# Substitutions in a nanobody against a Pseudomonas helix-turn-helix transcriptional regulator

Target sequence: MVSIQNNKKGNKRSQKNLHLSERTLKAIVDYIESEISLAISVSEMAEIATQSRFYFARTFRASTGRSPQSYVLDSRLRRAEFLLSETDISLSKIANDSGFNSHSYFTTTFKKRIGITPGQYRDLHR

Starting nanobody (VHH) sequence: ELQLVESGGGLVQAGGSLTVSCAASGDISNIKAMGWSRQAPGKERELVAEIIIKGTILYADTVKGRFTISRDNAKNTLYLQMNSLKPEDTAMYYCAARKKRGYFITPHWGQGTQVTVSG

Co-folded model of the target and the binder:
Amino acid sequence: MVSIQNNKKGNKRSQKNLHLSERTLKAIVDYIESEISLAISVSEMAEIATQSRFYFARTFRASTGRSPQSYVLDSRLRRAEFLLSETDISLSKIANDSGFNSHSYFTTTFKKRIGITPGQYRDLHR
Amino acid sequence: ELQLVESGGGLVQAGGSLTVSCAASGDISNIKAMGWSRQAPGKERELVAEIIIKGTILYADTVKGRFTISRDNAKNTLYLQMNSLKPEDTAMYYCAARKKRGYFITPHWGQGTQVTVSG
């Protein structure tokens, strides 16, 4: 007997397809990037996917490996990395332009996720 | 477009050694860092080792002294030499290149190579 048999009538597409389509994921990523310096709503991300917030959290994690909130945080850090390497603007302004409410939270979070402080990162990319 | 292809994974006994490699091809412009991350089932992906532009190397504390990252620029190939392997090192190992894309530094991932440490 083969493993857990699946019936020949096929599973409903929604039952086994937890991933967002490429088009939907791109639209959500574009939304995040366009709003990176501002408040970003998981509810709005779910609306773009035409999904409830609960179902969206599952499909988004399946597609990206991260929760919506964690993905947004990672995106802000990616923006900060760009500003650190490509500009001379102050660390305080980078925190604001990347959507962080405080410089200290930015510094701590950046070090935790990237492995070095924002200042160290900038020095290495000069 | 940038392509990253990992190879060299496999099954190895605890205490053993293994080298994984990552060949980069296609659009290799604007790469700011290359490195290795790993993901065990049910866990988040974690950074293992990374070479930043200008050659600075970062290692996760859990692998310091056991793993060595290196790069052959002529072959556009990144290596991770893993010594003194432990069962806790069992994971899918992903090559990553962080490169400038628009106004963000964005990771590009390979498909991964499995490393399994038994015993």

The site on this Pseudomonas regulator was mostly helical. In the starting design, CDR3 lay against target residues E33, I36, R78, R79, E81, F82 and E86, CDR1 reached E86 and H125, and CDR2 met the C-terminal L124, H125 and R126. Numbering is sequential along each chain and follows no antibody scheme. All structures and binding changes were computed by a model, and none was measured. Each variant was built from and compared with the best design so far, called the reference.

## I53R and I105F

Nanobody I53 rested on target H125, while I105 lay against target E81 and F82 and shared a backbone hydrogen bond with R78. The model indicated that I53R with I105F weakened the interface. The variant could not be placed reliably, so neither the added charge nor the larger ring could be singled out.

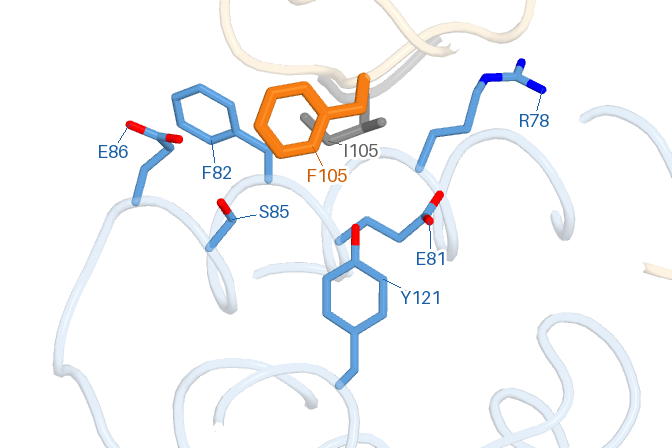
I105F beside target R78, E81 and F82, with the old side chain gray, the new one orange and target residues blue. The close-ups each come from a single predicted structure, whose polar contacts are dashed; the text counts only contacts that most of the models share.

## K32L and R98I

Nanobody K32 formed a salt bridge with target E86 and touched H125, and nanobody R98 paired with target E81. Incorporating K32L and R98I was predicted to reduce affinity greatly. No dependable complex emerged, but hydrophobic side chains cannot form either salt bridge, which plausibly contributed.

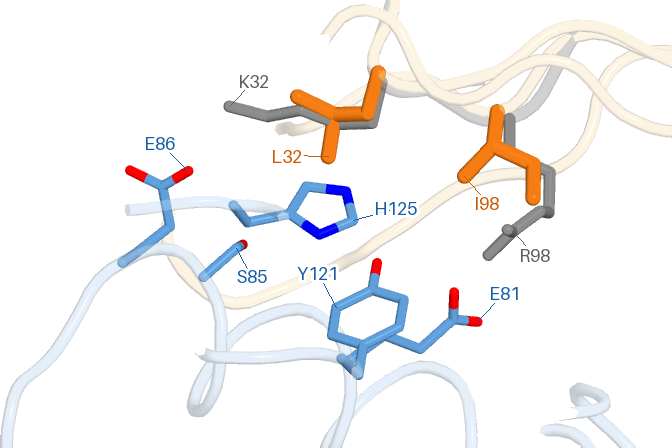
K32L and R98I laid onto the reference pose, near target E81, E86 and H125.

## P107G

In CDR3, P107 leaned on target R78. According to the model, P107G likely diminished binding. The new contacts were uncertain, although glycine would remove the ring's packing surface and might loosen the loop.

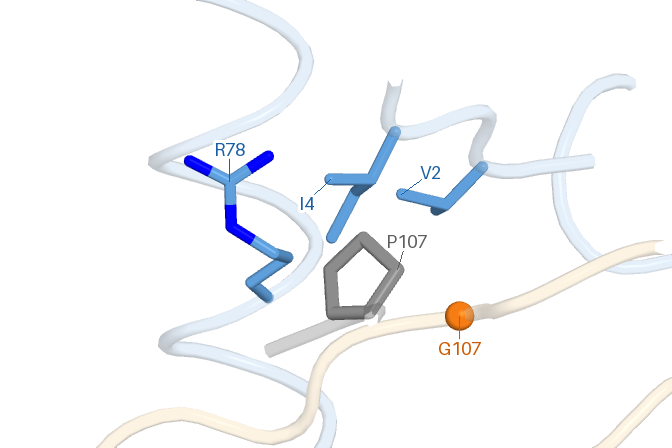
P107G with target V2, I4 and R78.

## F104Y

CDR3 residue F104 sat among target E33, I36, R78 and R79. Predicted binding strength for the F104Y variant seemed lower than for the reference. Its placement was unresolved. Tyrosine adds only a hydroxyl, so this niche may lack the room or a hydrogen-bond partner for it.

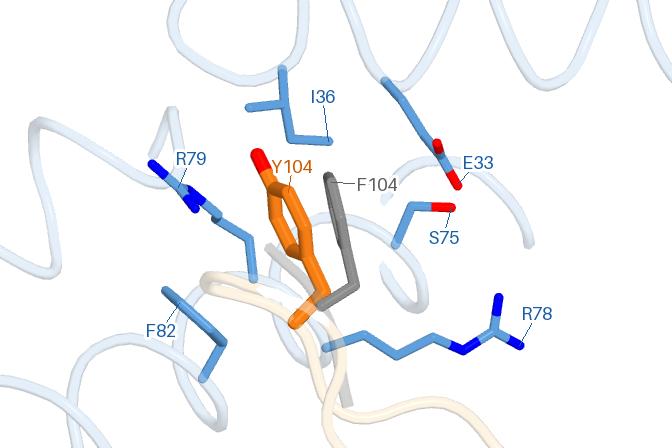
F104Y overlaid on the reference pose, among target E33, I36, R78 and R79.

## Y103M and I105D

CDR3 residues Y103 and I105 both touched target F82, and their backbones hydrogen-bonded to target R79 and R78, respectively. Given Y103M and I105D, the model expected greatly diminished binding. It settled on no clear arrangement. An aspartate beside the target's acidic E81 and nonpolar F82 could be costly, but its effect was not isolated.

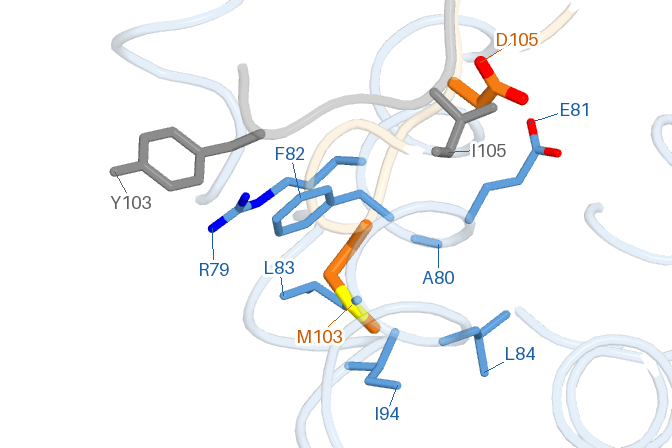
Y103M and I105D laid onto the reference pose, with target R79, E81 and F82.

## I52E and I53T

The CDR2 neighbors I52 and I53 both contacted target H125. In the model, I52E with I53T weakened the interface. Both substitutions made this patch more polar, but without a trustworthy structure the loss could not be assigned to either.

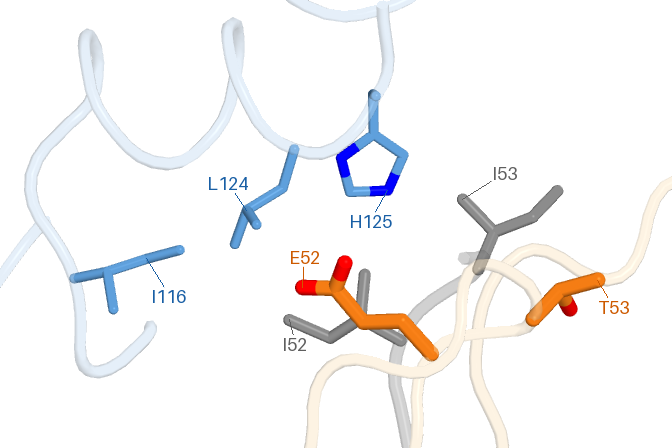
I52E and I53T overlaid on the reference pose, near target I116, L124 and H125.

## Y103T and I105Y

Nanobody Y103 and I105 shared the surface of target F82, with I105 also reaching target E81. Incorporating Y103T and I105Y was predicted to reduce affinity. The binding geometry remained uncertain. Shrinking one side chain while enlarging the other may have spoiled the fit, and the starting design remained the reference.

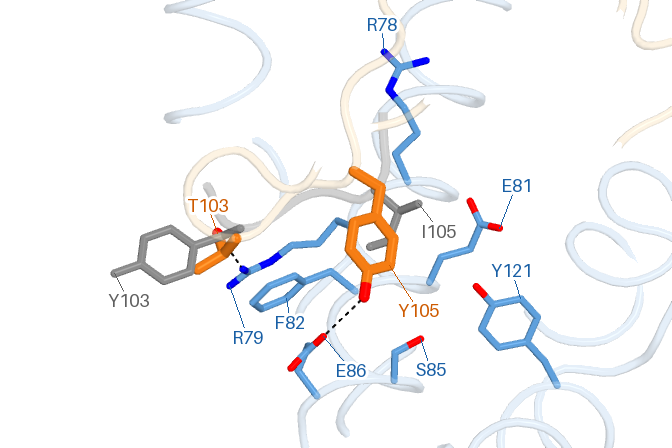
Y103T and I105Y with target R78, R79, E81 and F82.

## T106D

CDR3 residue T106 only grazed target R78. According to the model, T106D likely enhanced binding by a large margin, and the variant became the reference.

D106 formed a salt bridge with target R78, suggesting that the gain came from complementing a positive charge the loop already lay against. The nanobody also shifted: its L58 met target L124, its E44 lost a salt bridge to target R66, and its K54 lost a hydrogen bond to the backbone of target R126.

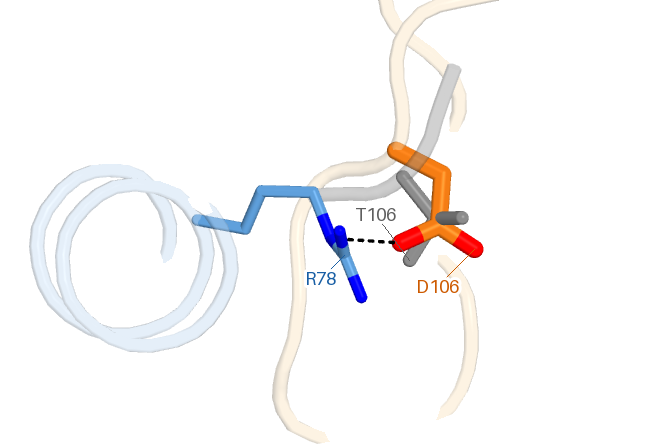
T106D beside target R78.

## A33S and I57V

A33 in CDR1 brushed target H125, and I57 in CDR2 had no consistent target contact. Predicted binding strength with A33S and I57V seemed higher than for the reference, and both were carried forward. S33 still only brushed target H125, and V57 made marginal contact with target L124. These contacts did not explain the gain.

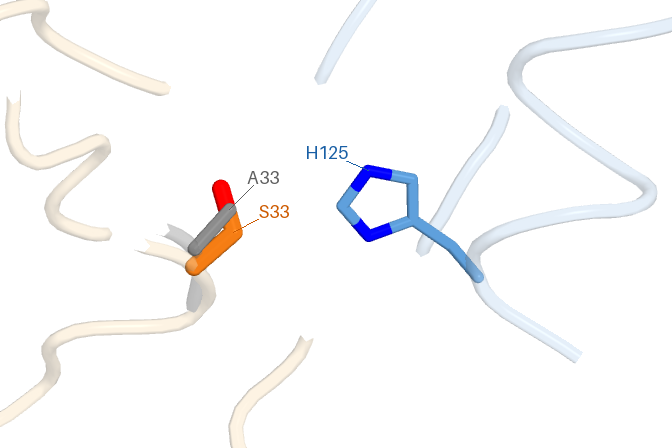
A33S beside target H125.

## K32Y and Y103V

Nanobody K32 paired with target E86, and nanobody Y103 lay on target F82. Given K32Y and Y103V, the model expected sharply diminished binding. Y32 rested against target S85 and H125 without the salt bridge. V103 kept its backbone bond to target R79 and touched both R79 and F82. The lost charge pair was a plausible cause, though valine may also have contributed.

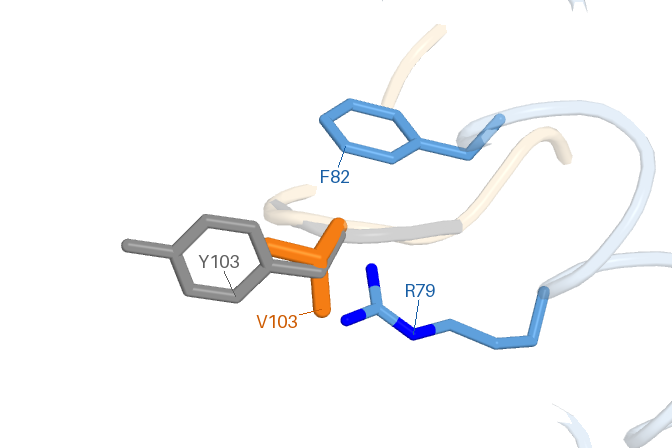
Y103V with target R79 and F82.

## D106S

Nanobody D106 held the salt bridge to target R78. The model indicated that D106S weakened the interface substantially. Serine scarcely reached the arginine, like threonine before it, implying that a short hydroxyl side chain could not stand in for the carboxylate.

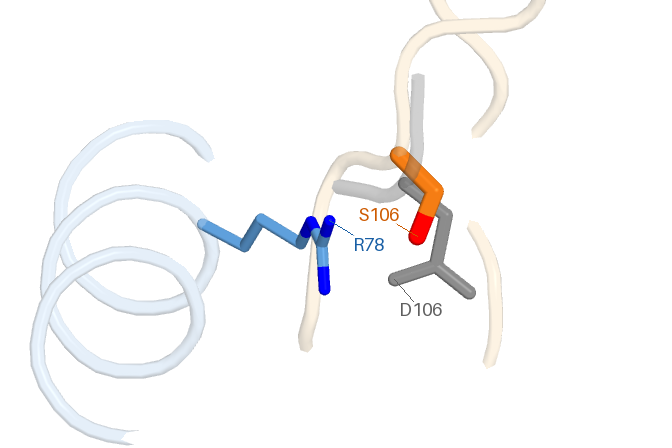
D106S beside target R78.

## R101T

CDR3 residue R101 formed a salt bridge with target E33 while lying near the like-charged R78. Incorporating R101T was predicted to reduce affinity greatly. T101 made no lasting target contact, although nanobody K100 gained a salt bridge to target E86. The long arginine's pairing with target E33 apparently outweighed any repulsion from R78.

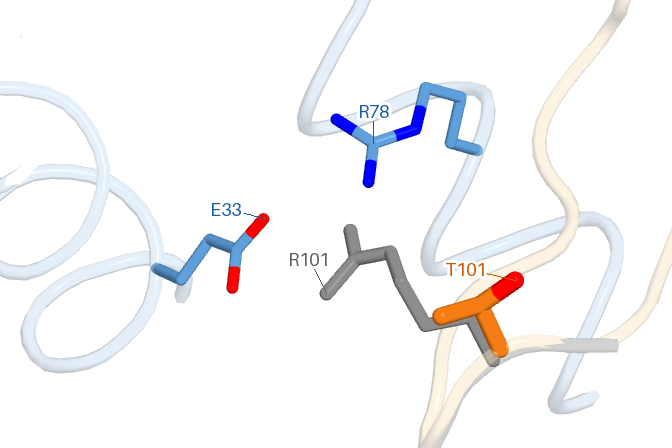
R101T with target E33 and R78.

## Y103M and D106Q

Nanobody Y103 contacted target R79 and F82, and nanobody D106 paired with target R78. According to the model, Y103M with D106Q likely diminished binding. M103 preserved the tyrosine's contacts and added packing against target R79. Q106 lay along target R78 without a charge pair, while framework E44 gained one with target K112. Losing the carboxylate was the likelier cause, though the substitutions were not separated.

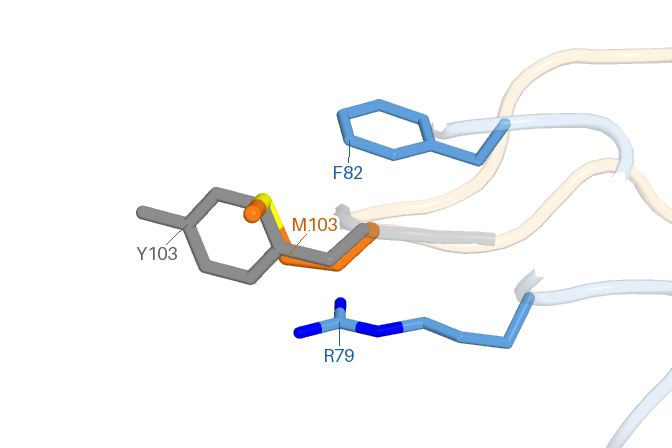
Y103M with target R79 and F82.

## G102A and Y103T

In CDR3, G102 skimmed target F82, while Y103 rested on that ring and bonded through its backbone to target R79. Predicted binding strength with G102A and Y103T seemed far lower than for the reference. No reliable complex was obtained. Losing glycine's flexibility, adding a β-branched threonine, or both may have disturbed the loop's shape.

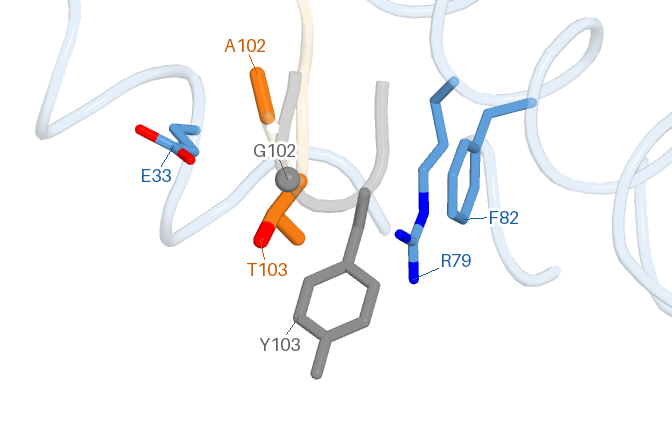
G102A and Y103T with target E33, R79 and F82.

## I52D

In the reference, CDR2 residue I52 lay against target L124 and H125. Given I52D, the model expected greatly improved binding, and the substitution was carried forward.

D52 kept only the contact with target L124. Nanobody S33 now pressed against target H125 and nanobody R98 against target Y121, while nanobody L58 left target L124. The aspartate formed no salt bridge, so it may instead have let its neighbors settle closer. The earlier I52E differed in having a longer side chain, an accompanying I53T and another reference.

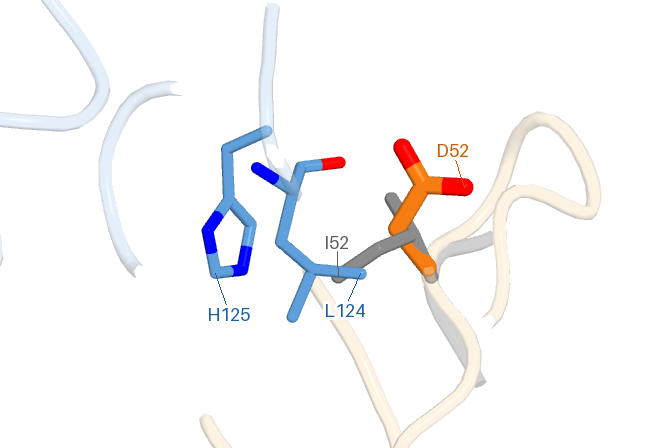
I52D with target L124 and H125.

## Y103L

Nanobody Y103 still touched target F82 and made its backbone bond to target R79. In the model, Y103L left the interface about as strong as before, and the reference was retained. L103 kept both contacts and also leaned on target R79, while nanobody L47 met target I116. An aromatic ring therefore seemed dispensable here.

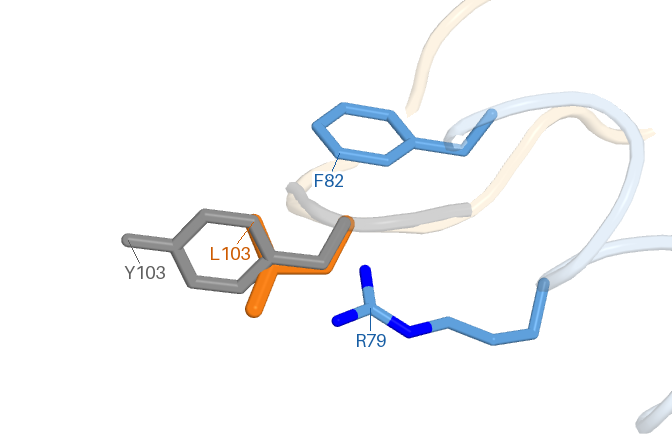
Y103L with target R79 and F82.

## The final design and the target's preferences

The best design combined A33S, I52D, I57V and T106D. Its interface was modelled with confidence, and its predicted binding was far better than that of the start.

Final sequence: ELQLVESGGGLVQAGGSLTVSCAASGDISNIKSMGWSRQAPGKERELVAEIDIKGTVLYADTVKGRFTISRDNAKNTLYLQMNSLKPEDTAMYYCAARKKRGYFIDPHWGQGTQVTVSG

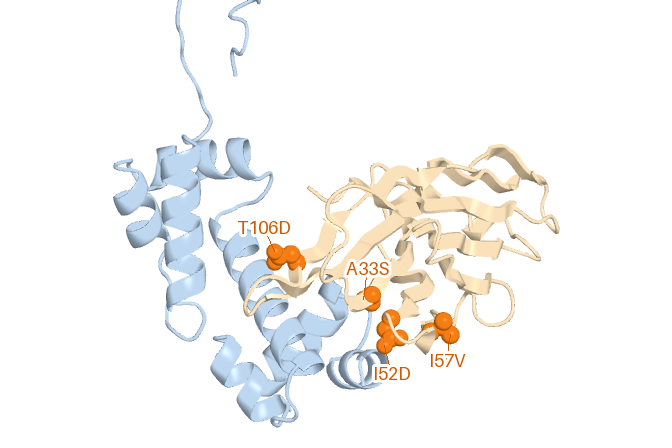
The whole final complex, with the target pale blue, the nanobody pale orange and side chains that differ from the start as orange spheres.

The predictions favored a binder that complemented the target's charges: aspartate at 106 for target R78 and arginine at 101 for target E33. Small neutral replacements were costly at both. Binder K32 and R98, facing target E86 and E81, also appeared worth keeping, although neither was changed alone.

Between these charges, the predictions favored nonpolar packing by binder F104, I105 and P107 around target R78 to F82, supported by backbone hydrogen bonds from binder positions 103 and 105. Position 103 accepted tyrosine or leucine. Tyrosine at 104 and glycine at 107 were disfavored, as was every paired substitution that replaced binder I53, G102 or I105.

Near target L124 and H125, the predictions preferred aspartate to isoleucine at binder position 52, and favored S33 and V57 as a pair. Here a short polar side chain fared better than a hydrophobic one that touched more of the target.